Biochemist: The target is the bacterial addiction module toxin RelE: MIVRFSKTYKKQYKKLTPKLQKQTRLRIELWQEDPGNAILRHHELKGKLKGSYSINITGDVRAIYEIIDDEIYLYQMIGTHSQLYE

The starting minibinder is: MSREERRELLRLIVRHIKAARELGKPTPAAAEDVARMSREDARAAKELLEEYDEEGAEPAGAYMYRLLKRKLA

Backbone model:
């Protein structure tokens, strides 16, 4: 497993509060260790974002990633439900 | 270009970067594939590499980025 972060994700992450940045790091670490953990609500997305995956950070904040070449987990976006889908 | 087509293009680029990293040097196949790209595909590939932060992250990524820039010059 190789975890990478897109330029867009990095911009969005920098806009998060320090508290939310720390929570994001903890949730990605949990995702690496236990991707089935219920708190992550880890699932494949439907529709327009089919083929991408979501994990919950806190409240309405989610991080979205895609898998490239079966081994690279590229985080594309992070934000609230409305920021990601609307 | 569709989201699926862009993903496949990125996959091709990433495979070349991985091959160069494993070999410890640039591969001729990367240059050949870039040479065969349309200008449209090369432009999309360059944008994808920039967005996915591969263009300067490591020597193999930087090489791929230079090939694409030269193609588009």

Structural biologist: Every structure and outcome here comes from a predictive model, with no binding measured.

Biochemist: Take E55F, in the binder's fourth helix, where E55 forms a salt bridge with target K7. Is the variant predicted to bind more or less avidly than the start?

Structural biologist: More avidly, so it becomes the running best. F55 packs on target L74, and binder E51 gains a hydrogen bond to target S6. Covering a hydrophobic strand residue probably repays the lost charge pair.

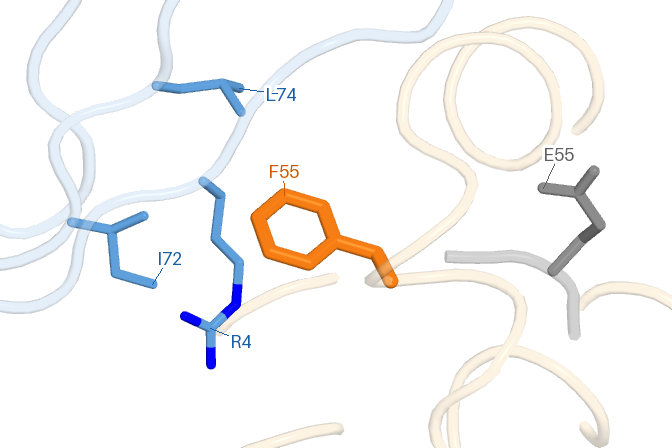
E55F near target R4, I72 and L74, with the old binder overlaid on the new pose, the old side chain gray, the new orange and target residues blue. Throughout, dashed lines are the polar contacts of just the one model drawn; the text follows the consensus of the predictions, so the two can differ.

Biochemist: In the first helix, R7 pairs with target E66, while loop residue Y52 hydrogen-bonds to E66 and packs on target S6 and L74. Does predicted binding survive R7N with Y52F?

Structural biologist: No, it weakens, and the model cannot place the binder reliably. Asparagine lacks the charge and phenylalanine the hydroxyl that engaged E66, so either could be responsible.

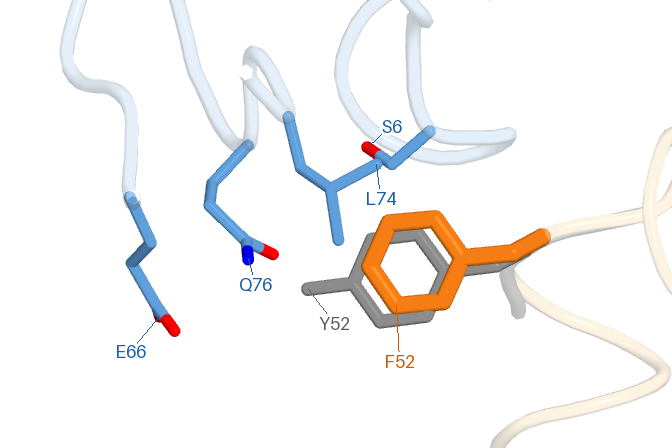
Y52F near target S6, E66, L74 and Q76.

Biochemist: D53 bridges to target K10, while I17 and A60 make no lasting target contact. Do I17L, D53E and A60G undermine the running best?

Structural biologist: No, they build on it, with a large predicted gain, and all are kept. E53 retains the bridge, Y52 now packs on target F5, and binder R21 no longer sits close to the like-charged target R4. Glutamate's longer reach may ease the fit, but no edit can be credited alone.

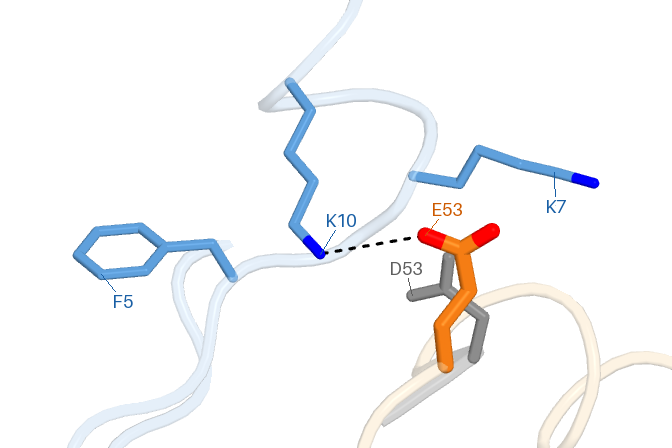
D53E near target F5, K7 and K10.

Biochemist: R11 only grazes target I68 and D69, and G56 has no steady partner. With R11K and G56R, is binding predicted to be tighter or looser?

Structural biologist: Looser, so the running best stands. The new residues touch the target no more than the old ones, though F55 loses its packing on target R4. The contacts offer little further explanation.

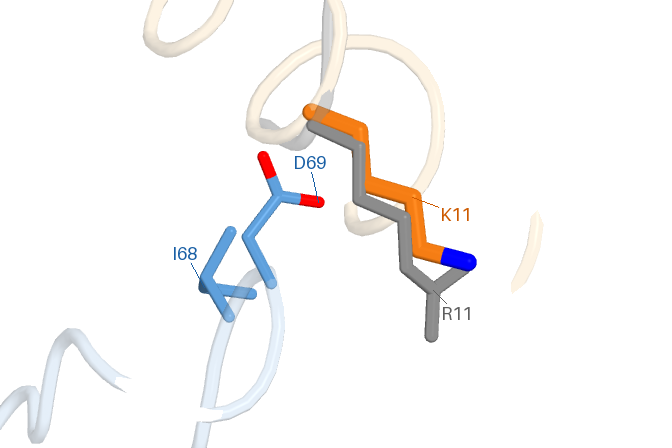
R11K near target I68 and D69.

Biochemist: L10 packs on target I68 and L74, whereas E5 and G56 have no stable target contacts. Does modelled binding withstand E5K, L10A and G56R?

Structural biologist: Yes, and it improves, so all three carry forward. A10 still touches I68, and binder R3 gains hydrogen bonds to the backbone of target K48 and K50. A smaller side chain may let the helix settle differently, although the added positive charge could also matter.

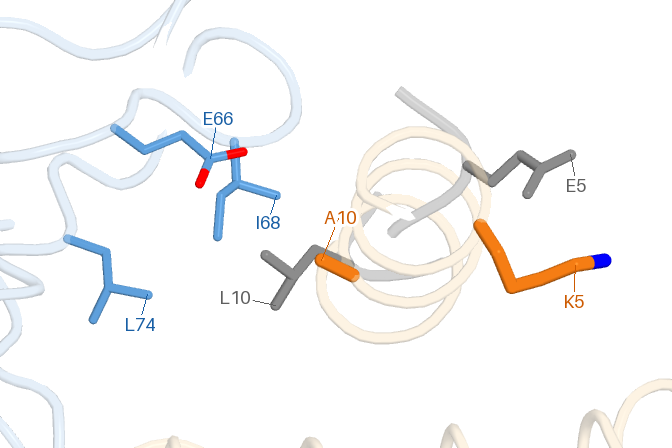
L10A and E5K with target E66, I68 and L74.

Biochemist: A35, in the second helix, has no steady contact with the target. Does A35R compromise the running best?

Structural biologist: Yes, predicted binding falls sharply. R35 finds no target partner, yet R3 loses those backbone bonds and V14 leaves target I68. The effect looks indirect; perhaps the bulky arginine disturbs the binder's own helix packing.

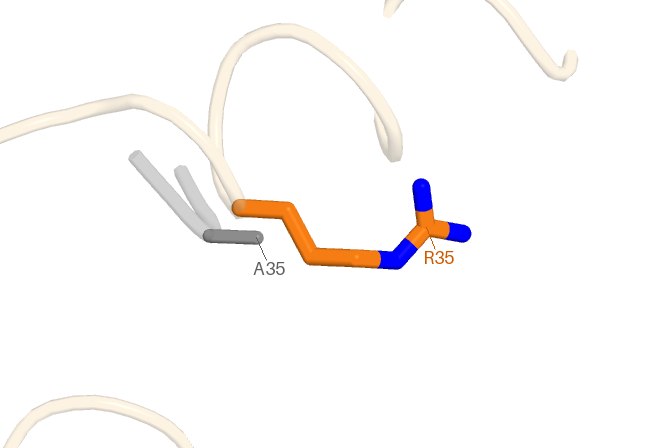
A35R, with no target residue close enough to draw.

Biochemist: R11 now packs on target D69, while A35 and E47 lack steady partners. Do R11K, A35R and E47D give more or less avid predicted binding?

Structural biologist: Far less avid. K11 shifts to target I68, and V14 and R15 lose their packing on D69. Since A35R was damaging alone, it is the likeliest cause.

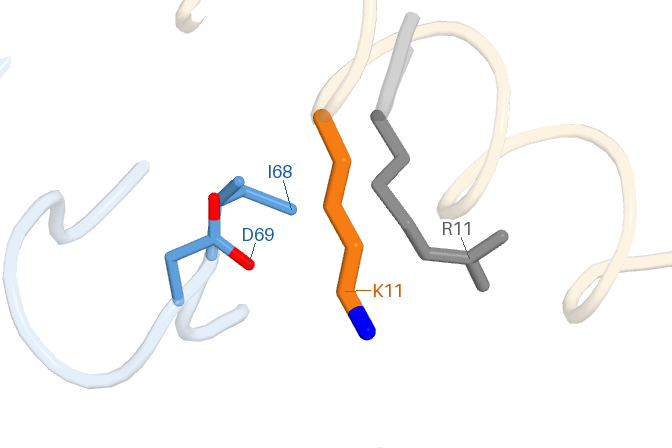
R11K beside target I68 and D69.

Biochemist: R3 bonds to the backbone of target K48 and K50 and packs on target L49. R15 bridges to target D69, and E50 brushes target K7. Is predicted binding intact after R3F, R15K and E50D?

Structural biologist: No, it weakens. F3 still packs on L49, but a phenyl ring cannot donate those hydrogen bonds. K15 loses D69, and D50 remains marginal. Either arginine's loss could explain the decline.

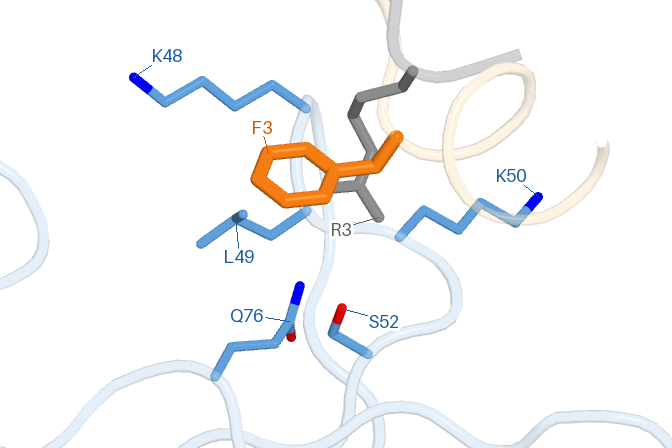
R3F near target K48, L49, K50 and S52.

Biochemist: F55 now rests on target R4, I68 and I72, while L23 and R43 make no regular contact. Do L23R, R43E and F55L undercut the running best?

Structural biologist: Yes, severely, in the prediction. L55 reaches only R4, and the other two still have no target partner. Leucine may be too small to span the patch, though the new charges could also unsettle the binder's fold.

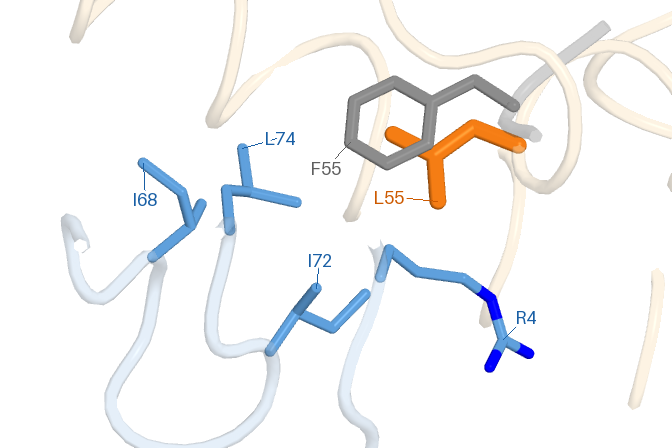
F55L near target R4, I68, I72 and L74.

Biochemist: R6 forms a salt bridge with target E66, and R11 packs on target D69. Should we expect stronger or weaker binding from R6A with R11K?

Structural biologist: Stronger, by the model, making this the running best. A6 gives up the contact and K11 stays on D69. Binder R3 now bridges to E66 and bonds to target S52, while E54 packs on target F5. Removing R6 may free E66 for a better-placed arginine, though the edits were not separated.

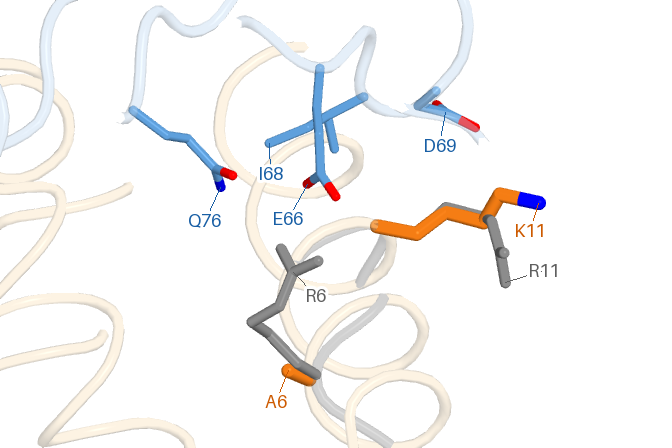
R11K and R6A with target E66, I68, D69 and Q76.

Biochemist: R7 engages target E66 and the backbone of target K50. E51, in the third helix, hydrogen-bonds along target S6, K7 and T8. Does modelled binding survive R7T with E51R?

Structural biologist: No, it weakens greatly, and no dependable pose emerges. Threonine is short and uncharged, while arginine at 51 would replace a hydrogen-bond acceptor with a positive charge beside target K7. Both plausibly hurt.

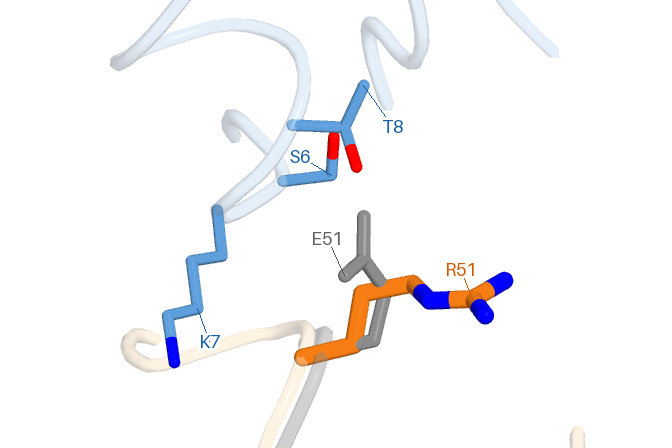
E51R near target S6, K7 and T8, with the variant overlaid on the earlier design's pose.

Biochemist: R3 grips the target's K48 to S52 loop and E66. A10 touches target I68, and V14 touches target I68, D69 and I72. Do R3Y, A10I and V14L undermine that fit?

Structural biologist: Yes, the predicted loss is large, and the binder's placement becomes uncertain. Tyrosine cannot reproduce arginine's charge and spread of hydrogen bonds, and the larger residues at 10 and 14 may crowd I68.

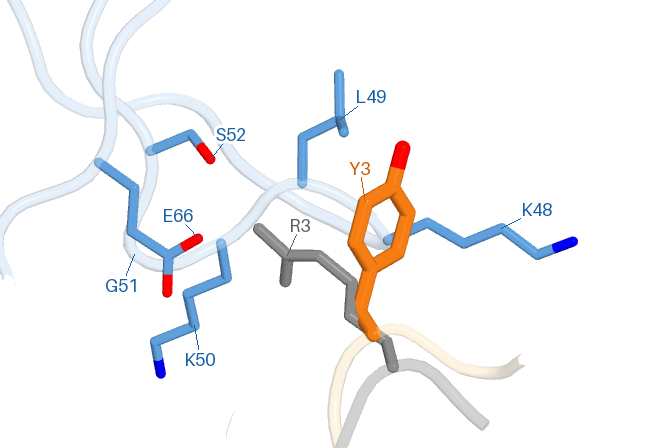
R3Y near target K48, L49, K50, S52 and E66.

Biochemist: R7 holds target E66 and K50, K11 lies on target D69, and loop residue E58 pairs with target R4. Is the variant with R7H, K11N and E58D predicted to bind more or less avidly?

Structural biologist: Much less avidly. H7 merely skims target E66 and I67, and D58 loses R4. N11 gains a hydrogen bond to the D69 backbone, which apparently cannot offset the salt bridges lost with the shorter side chains.

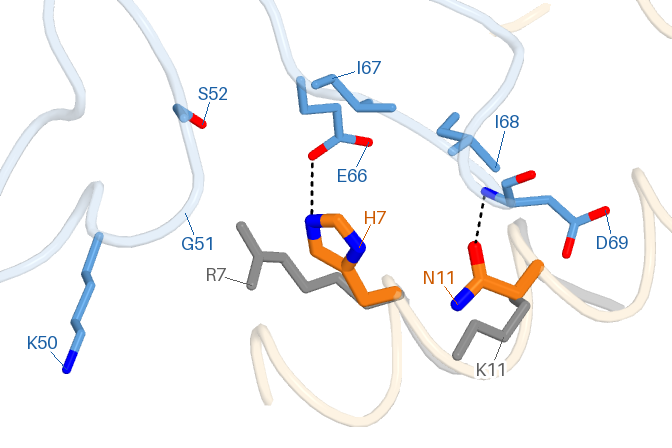
R7H and K11N with target K50, E66, I67 and D69.

Biochemist: R7 pairs with target E66, E51 bonds to target S6 and T8, and E58 pairs with target R4. Does predicted binding hold through R7E, E51W and E58I?

Structural biologist: No, it drops steeply, with no trustworthy pose. E7 would face the like-charged E66, and the other edits replace interacting carboxylates with hydrophobic groups. Any of these could be costly.

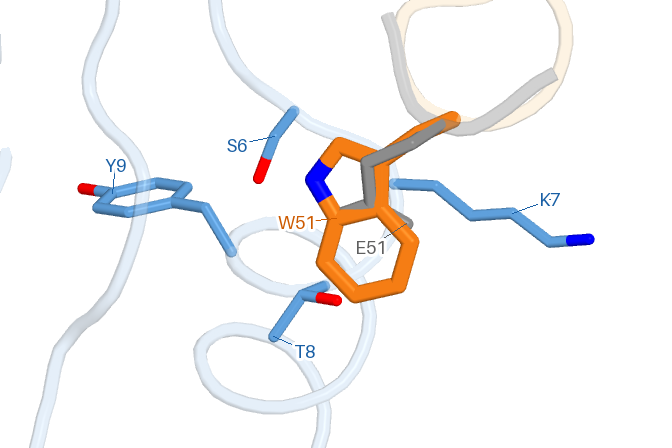
E51W near target S6, K7, T8 and Y9, with the variant overlaid on the earlier design's pose.

Biochemist: A10 packs on target I68, K18 packs on target E71, and R21 bridges to E71. Do A10S, K18V and R21E erode the running best?

Structural biologist: Yes, heavily, according to the model, which settles on no clear pose. The end of the first helix turns from positive to negative opposite E71, probably repelling it. Serine may also suit the hydrophobic I68 poorly.

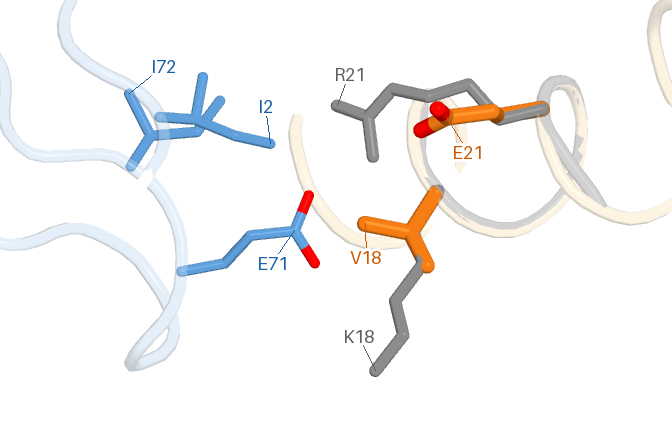
R21E and K18V near target I2, E71 and I72, with the variant overlaid on the earlier design's pose.

Biochemist: L17 grazes target I72, L23 has no steady partner, and F55 covers target R4, I68 and I72. Do L17I, L23R and F55L tighten or loosen predicted binding?

Structural biologist: They loosen it greatly, leaving the pose unresolved. L23R and F55L have now appeared together in two poor variants. Losing the ring is a plausible cause, but I cannot separate it from L23R.

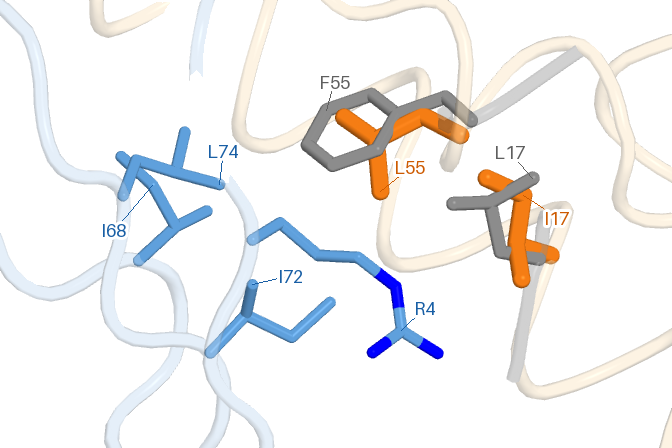
F55L and L17I with target R4, I68, I72 and L74.

Biochemist: R7 contacts target E66 and the backbone of target K50, while E50 scarcely meets target K7. Does modelled binding survive R7K with E50D?

Structural biologist: No, it weakens drastically, without a reliable pose. Both edits preserve charge, so geometry probably matters. Arginine's broad guanidinium can serve a carboxylate and a backbone carbonyl together, which lysine does less readily. E50D may contribute too.

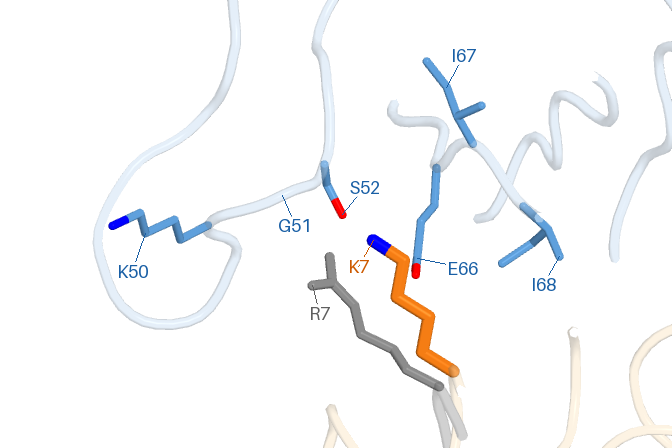
R7K near target K50, G51, S52 and E66.

Biochemist: Which design comes out best overall?

Structural biologist: The one carrying E5K, R6A, L10A, R11K, I17L, D53E, E55F, G56R and A60G. It has a confidently modelled interface and is predicted to bind far better than the start: MSREKARELAKLIVRHLKAARELGKPTPAAAEDVARMSREDARAAKELLEEYEEFRAEPGGAYMYRLLKRKLA

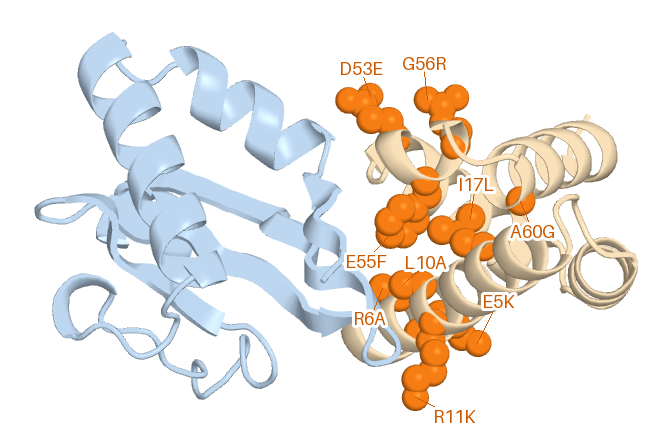
The final complex, with the target pale blue, the binder pale orange and side chains differing from the start as orange spheres.

Biochemist: What does this target want from a binder?

Structural biologist: Along the binder's first helix, the predictions favor arginines at 3 and 7 to engage target E66 and the loop backbone around K50. Alanine at 10 and valine at 14 fit against target I68, and positive residues at 11, 15, 18 and 21 face target D69 and E71.

Further along the binder, they favor glutamate at 51 for target S6 through T8, glutamates at 53 and 54 for target K10, and another at 58 for target R4. Y52 packs on target L74 and bonds to target Q76, while phenylalanine at 55 covers target R4, I68 and I72.

They disfavor replacing R3 or R7, reversing the interface charges, or shrinking F55, although that evidence comes from combined edits. Arginine at 35 is also best avoided, since it lowers predicted binding on its own without any steady contact with the target.